The target was a probable Fe(2+)-trafficking protein from bacteria.

Target sequence: MARMVFCQVLKREAPALEEAPYPGELGQRIIDNVSAEGWKQWLERLTTIINENRLSTADPGSLELIEKHMIGFLFDEGDYGGLPSGFVPQGQKK

Starting minibinder sequence: GDEDEELEEMKAMLDKKIKKARKKYRKNKKARKALKRFKRRMKRTKSPEAIIMLFLGFQVFQRQA

Backbone model:
């Protein structure tokens, strides 16, 4: 019986990852809140992000940018998360 | 094809980093356990995207070690 988590990507319960896919507190947050399918969707999105931004794994800056995109995709927060309609720091005031 | 060769090159690069880190952290059980996990995952990955995430995770590990 696979362990279940409420997946923040899918917005429903789904089978969890077998182990944290990332080190540290962020890795723990991922395994507790992202399903195996949600993680697979992130990996598919990662391909697009790399191509659109011409990122290279040999560049530590590219790796840091990937981390920021991951947080935005998985948890809808940070620099690359969806912007809430009530919060727009540039171009629109609330 | 070219993707398979690139994936194997990426694995070789990561393996070299893991071996170097295992020497550096020989007496640190927590670090050795983490490095075994990186090695196991590296060996099992079949996808460039997954190996990229291992490189990123390893970079984070090095900053925290």
């Amino acid at each position: 019986m696979a362990r279940m988590v409420f997946c923040q990507v899918l917005k429903r319960e789904a089978p969890a990852l077998e182990e944290a896919p990332y080190p540290g507190e962020l890795g723990q947050r991922i395994i507790d809140n992202v399903s195996a399918e949600g993680w697979k969707q992130w990996l598919e999105r990662l391909t697009t992000i790399i191509n659109e931004n011409r990122l290279s794994t040999a560049d530590p800056g590219s790796l840091e940018l990937i981390e920021k995109h991951m947080i935005g995709f998985l948890f809808d927060e940070g620099d690359y998360g969806g912007l809430p309609s009530g919060f727009v720091p540039q171009g629109q005031k609330k | 094809g070219d993707e398979d060769e690139e994936l194997e090159e990426m694995k070789a690069m990561l393996d070299k980093k893991i071996k170097k880190a295992r020497k550096k952290y020989r007496k640190n059980k927590k670090a050795r356990k983490a490095l075994k996990r990186f090695k196991r995952r590296m060996k099992r990955t079949k996808s460039p995207e997954a190996i990229i995430m291992l490189f990123l995770g390893f970079q984070v590990f090095q900053r925290q070690a």

All structures and binding changes described here are computational predictions, not experimental observations.

## Variant 1: G57E and F61L

Mutating G57 and F61 together in the binder's third helix was predicted to leave binding about the same. Both original residues had only grazed the target's loop around P23. The binder adopted a different pose, with E57 against target T57 and L61 making no consistent contact. The rearrangement brought no advantage, so the starting design remained the incumbent, the best design so far.

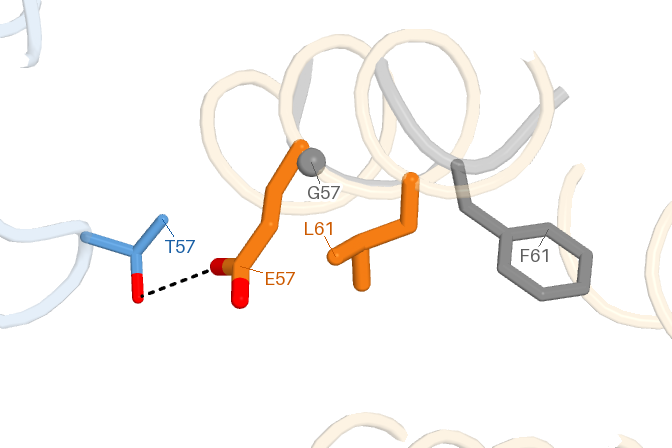
G57E and F61L near target T57, with the old binder laid onto the new pose, old side chains in gray, new ones in orange and target residues in blue. Throughout, dashed lines are the polar contacts of just the one model drawn; the discussion ignores those that don't recur across predictions.

## Variant 2: L56M

L56M, also in the third helix, was predicted to be tolerated but not advantageous. The leucine lay against target Y22, L63, I66 and E67, and methionine met the same residues. A more flexible hydrophobic side chain apparently served this largely nonpolar patch equally well. The incumbent kept its leucine.

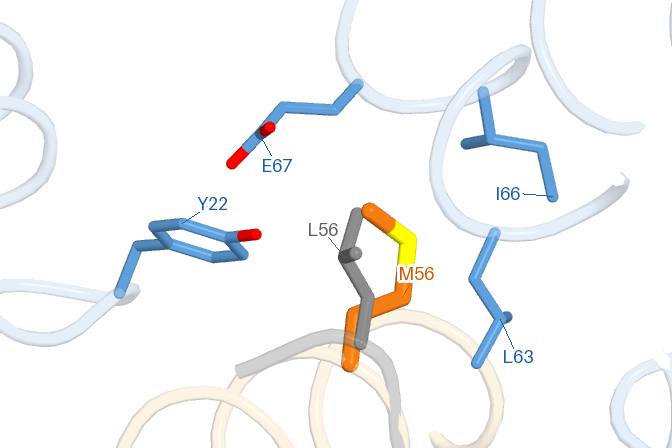
L56M with target Y22, L63, I66 and E67.

## Variant 3: V60P and F61V

With V60P and F61V, predicted affinity fell and the pair was dropped. Binder V60 had rested on target Y22 and P23, while F61 only brushed P23. The variant could not be placed reliably on the target. Proline lacks a backbone hydrogen-bond donor and may have distorted the third helix, although the two mutations were not separated.

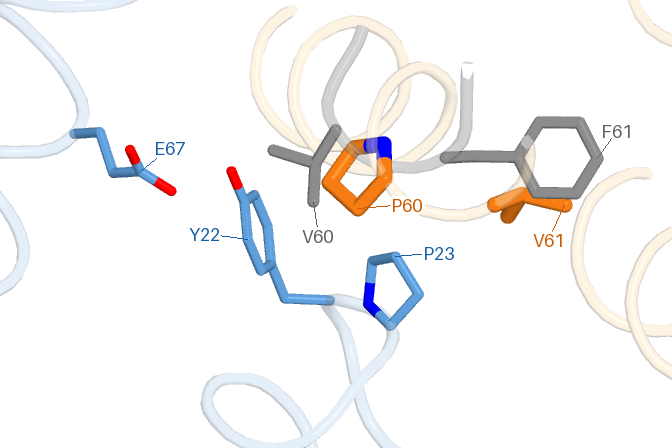
V60P and F61V with target Y22, P23 and E67.

## Variant 4: E49P and G57A

The combination of E49P and G57A came out roughly level with the incumbent in the prediction. Binder E49, early in the third helix, had contacted target L43 and hydrogen-bonded to T47. In the different pose that resulted, P49 merely skimmed target P60 and L63, and A57 sat against target T57. Because the whole binder had moved, the result said little about either position alone. Neither mutation was kept.

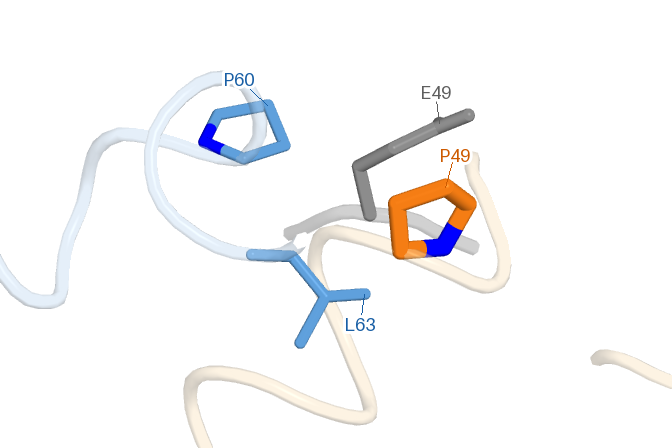
E49P near target P60 and L63, with the old binder laid onto the new pose.

## Variant 5: R41S

R41S, in the binder's second helix, was predicted to weaken binding. The arginine had lain along target E19, formed a salt bridge with it and donated a hydrogen bond to the backbone of A20. With serine, the binder's placement became uncertain. A short, neutral side chain presumably could not grip both the acid and the backbone of this loop, and R41 stayed.

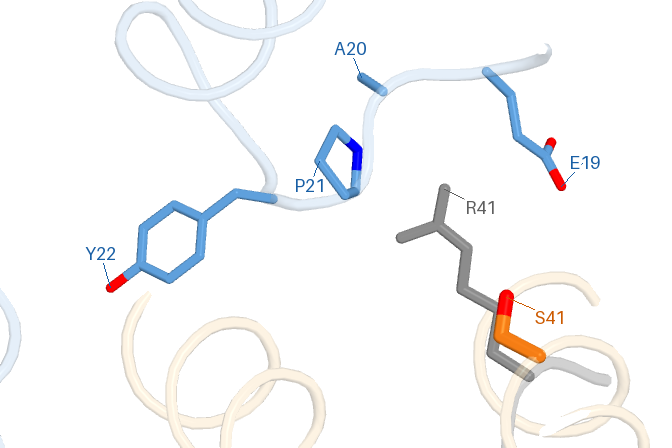
R41S with target E19, A20, P21 and Y22.

## Variant 6: R40E

Reversing the neighboring charge with R40E made little difference to predicted affinity. Binder R40 lost its salt bridge to target E19, and the glutamate found no lasting partner. Elsewhere, binder M13 gained contact with target A58, and binder F55 with target L63. Either these compensated or the bridge mattered little while binder R37 and R41 were available to pair with E19. The incumbent stood.

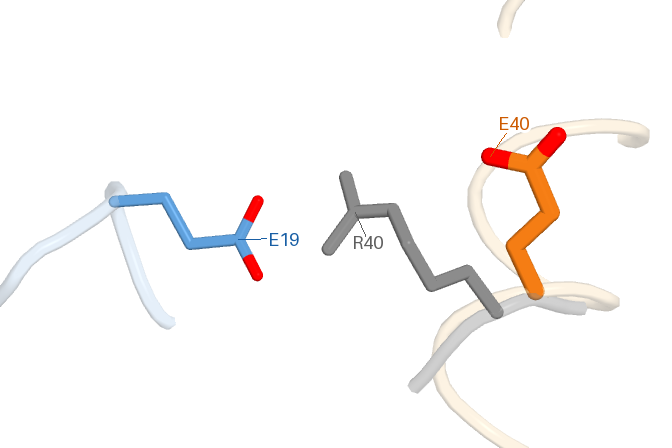
R40E with target E19.

## Variant 7: F61Q

F61Q was predicted to have essentially no effect on binding and was not adopted. The binder's phenylalanine had been at the margin of target P23, and glutamine made no persistent contact. Giving up a large aromatic ring without penalty suggested that this position lay outside the working interface.

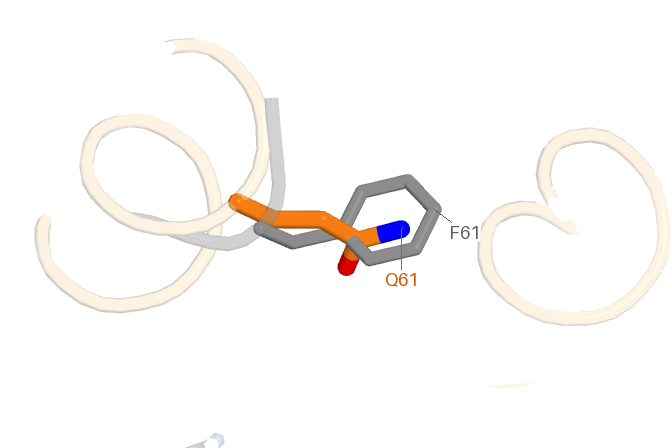
F61Q, with no target residue close enough to be drawn.

## Variant 8: R40H

Predicted affinity held about steady with R40H. The shorter, mostly uncharged histidine lost the salt bridge to target E19 and formed nothing stable in its place. Together with R40E, this indicated that the bridge from binder position 40 was dispensable. With nothing gained, the incumbent retained R40.

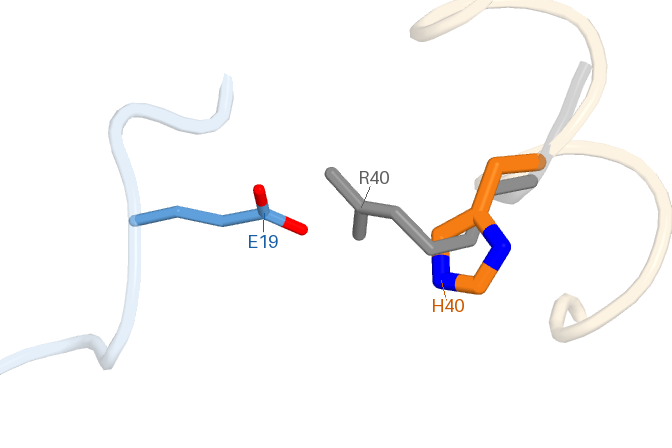
R40H with target E19.

## Variant 9: F61N

F61N came out neither ahead nor behind in the prediction. The pose shifted, and asparagine, like glutamine before it, stayed clear of the target where phenylalanine had grazed P23. Binder position 61 again seemed to contribute little, and the starting design remained the incumbent.

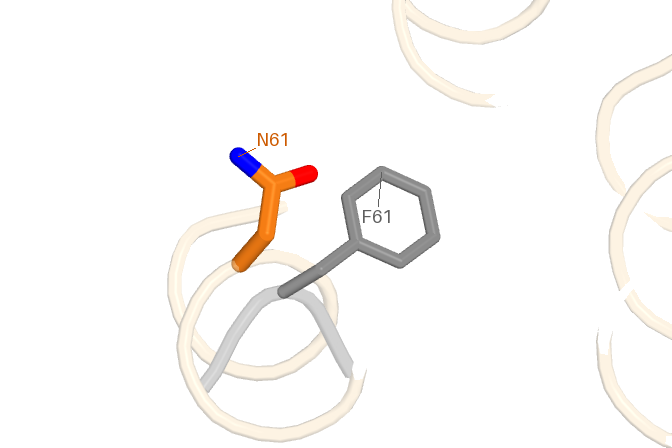
F61N, with the old binder laid onto the new pose and no target residue close enough to be drawn.

## Variant 10: E49L

E49L was predicted to be damaging to the starting design and was set aside. Leucine could not reproduce the hydrogen bond from binder E49 to target T47, and the variant had no dependable pose. Losing that bond may have mattered in this background, but the unresolved structure left the cause open.

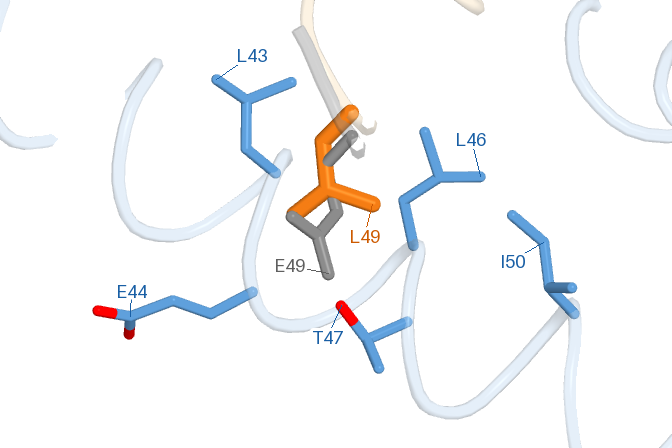
E49L with target L43, E44, L46, T47 and I50.

## Variant 11: L56V

L56V was predicted to strengthen binding, and it became the incumbent. Valine kept the leucine's contacts with target Y22, L63, I66 and E67, while the adjacent binder F55 came to rest on target L63. The smaller side chain may have let the third helix seat more closely than leucine or methionine did. The F55 contact was an incomplete explanation, since it had also appeared with R40E without a predicted gain.

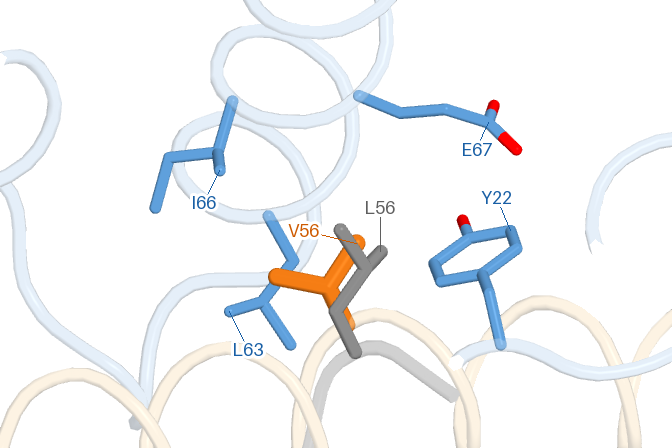
L56V with target Y22, L63, I66 and E67.

## Variant 12: R37E

Predicted affinity rose when R37E was added in the second helix. The arginine's salt bridge to target E19 gave way to contact between the glutamate and target P23. Binder F38 now lay against target Y22 and P23, and binder R41 also reached Y22, while binder M53, V56 and V60 lost touch with it.

Target Y22 had thus passed from the binder's third helix to its second. The benefit plausibly came from this repacking around the loop's rings, more than from the new charge itself. The incumbent now carried R37E and L56V.

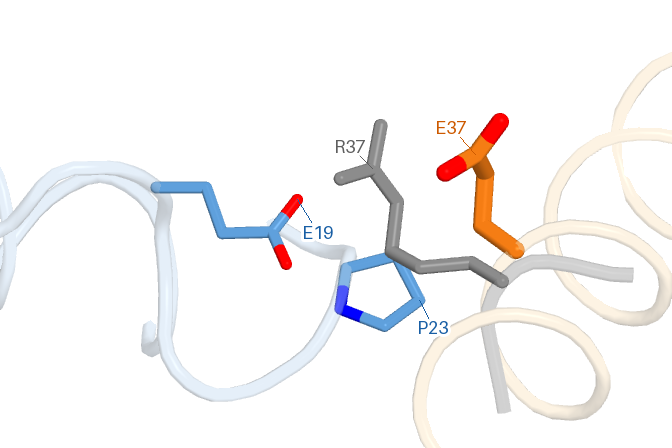
R37E with target E19 and P23.

## Variant 13: E49P and M53L

Introducing E49P and M53L together was predicted to weaken binding sharply. Binder M53 had nestled among target W39, W42, L46 and M70. In the variant's different pose, L53 lay against target T57, D59 and L63 instead. P49 only grazed target L63, having lost the glutamate's contacts with L43 and T47.

Branched leucine may have fitted the tryptophan-lined site less well than flexible methionine. However, the earlier E49P variant had also changed pose, so M53L could not be singled out. Both mutations were discarded.

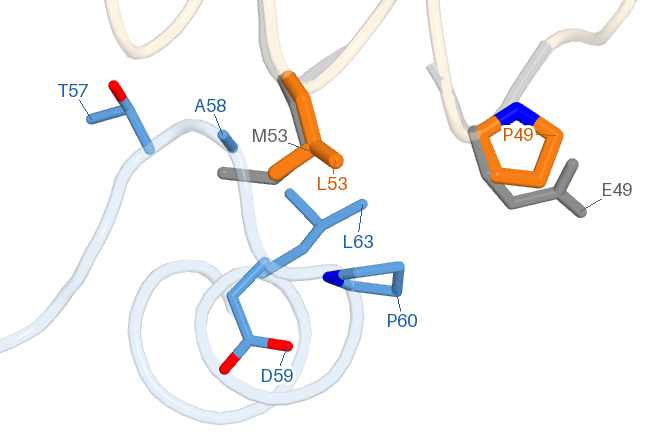
M53L and E49P near target T57, A58, D59, P60 and L63, with the old binder laid onto the new pose.

## Variant 14: E49L and V60R

The pairing of E49L with V60R came out ahead in the prediction, and both joined the incumbent. Binder L49 exchanged the hydrogen bond to target T47 for hydrophobic contact with L46, while still touching L43. At binder position 60, valine had scarcely reached target L26 and E67. Arginine lay along L26 and formed salt bridges with target E25 and E67, and binder Q64 gained a hydrogen bond to E25.

A long, positive side chain suited this gap between acidic residues. Since E49L alone had been predicted to hurt the starting design, the arginine was the likelier contributor, though this variant did not separate them.

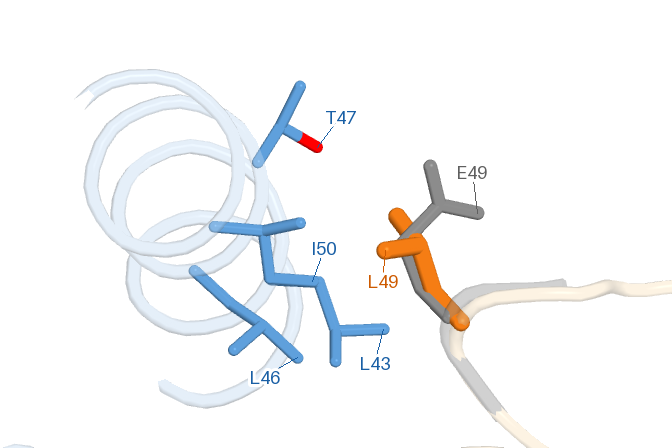
E49L with target L43, L46, T47 and I50.

## Variant 15: R60V

Restoring valine with R60V caused a large fall in predicted affinity. Valine still touched target E67, but the salt bridges to E25 and E67 and the contact with L26 disappeared, as did the hydrogen bond from binder Q64 to E25. Because L49 was retained, this variant isolated the arginine as a major contributor to predicted binding. The incumbent kept R60.

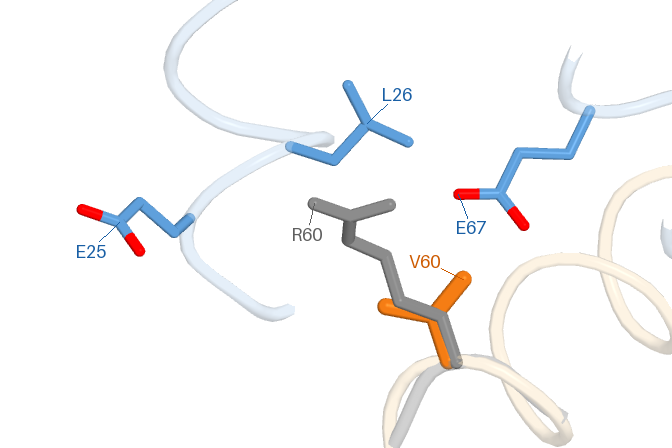
R60V with target E25, L26 and E67.

## Variant 16: Q59H

Q59H was predicted to be about neutral. Binder Q59 had rested on target P60 and L63 and hydrogen-bonded to the P60 backbone. Histidine preserved the packing but traded that bond for contact and a hydrogen bond with target E64. The exchange appeared even, so glutamine stayed.

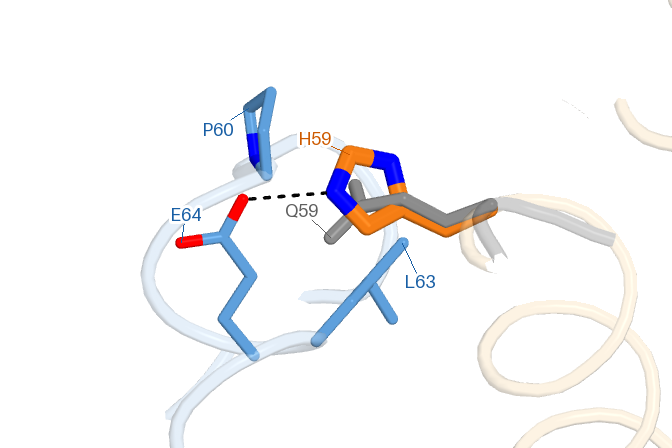
Q59H with target P60, L63 and E64.

## Variant 17: G57A and R60V

The variant combining G57A and R60V came out far behind in the prediction and was rejected. Binder V60 touched target L26 and E67 but could form no salt bridges. Binder A57 settled against target Y22, which glycine had only skimmed. Binder M53 regained Y22, while F38 and R41 lost it. R41 also gave up its salt bridge to target E19 and gained a hydrogen bond to the P21 backbone.

R60V alone had already produced a large predicted loss. Alanine did not rescue it, and its own effect remained unclear.

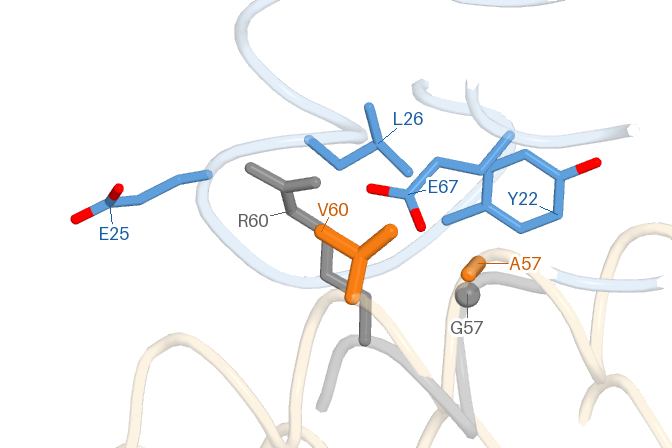
R60V and G57A with target Y22, E25, L26 and E67.

## The resulting design

The best design overall carried R37E, E49L, L56V and V60R. It was predicted to bind far more strongly than the starting design, with a confidently modelled interface.

Final sequence: GDEDEELEEMKAMLDKKIKKARKKYRKNKKARKALKEFKRRMKRTKSPLAIIMLFVGFQRFQRQA

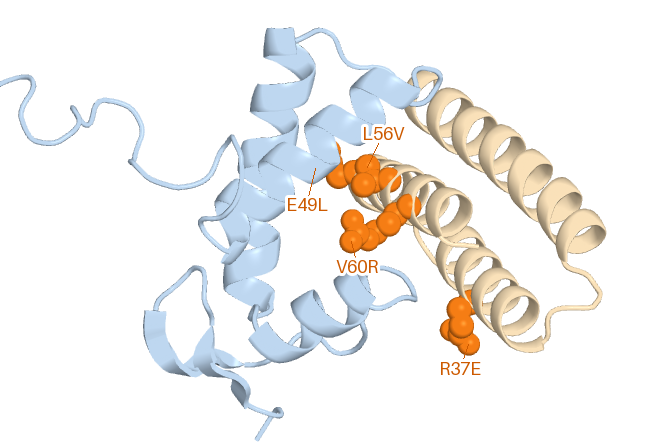
The whole final complex, with the target in pale blue, the binder in pale orange and side chains that differ from the start as orange spheres.

## What the predictions favored against this target

The predictions favored a hydrophobic third helix flanked by well-placed arginines. Binder M53 occupied the site formed by target W39, W42, L46 and M70, although it was never mutated alone. Binder I52 covered target I50 and T57, and F55 covered T57 and L63. At position 56, against target L63, I66 and E67, compact valine was preferred to leucine or methionine.

The clearest charge preferences were at binder positions 60 and 41. Arginine at 60 spanned target E25 and E67, and arginine at 41 held target E19 and the A20 backbone. Other bridges to E19 were expendable: position 40 tolerated glutamate or histidine, and position 37 did better with glutamate, accompanied by binder F38 settling on target Y22 and P23. Position 59 accepted glutamine or histidine, and position 61 needed no aromatic ring.

The predictions argued against serine at binder position 41 and against valine in place of R60. V60P with F61V and E49P with M53L also fared poorly, and both variants containing P49 changed pose. Leucine at 49 fitted against target L43 and L46 in the final design, but it was never shown to be advantageous on its own.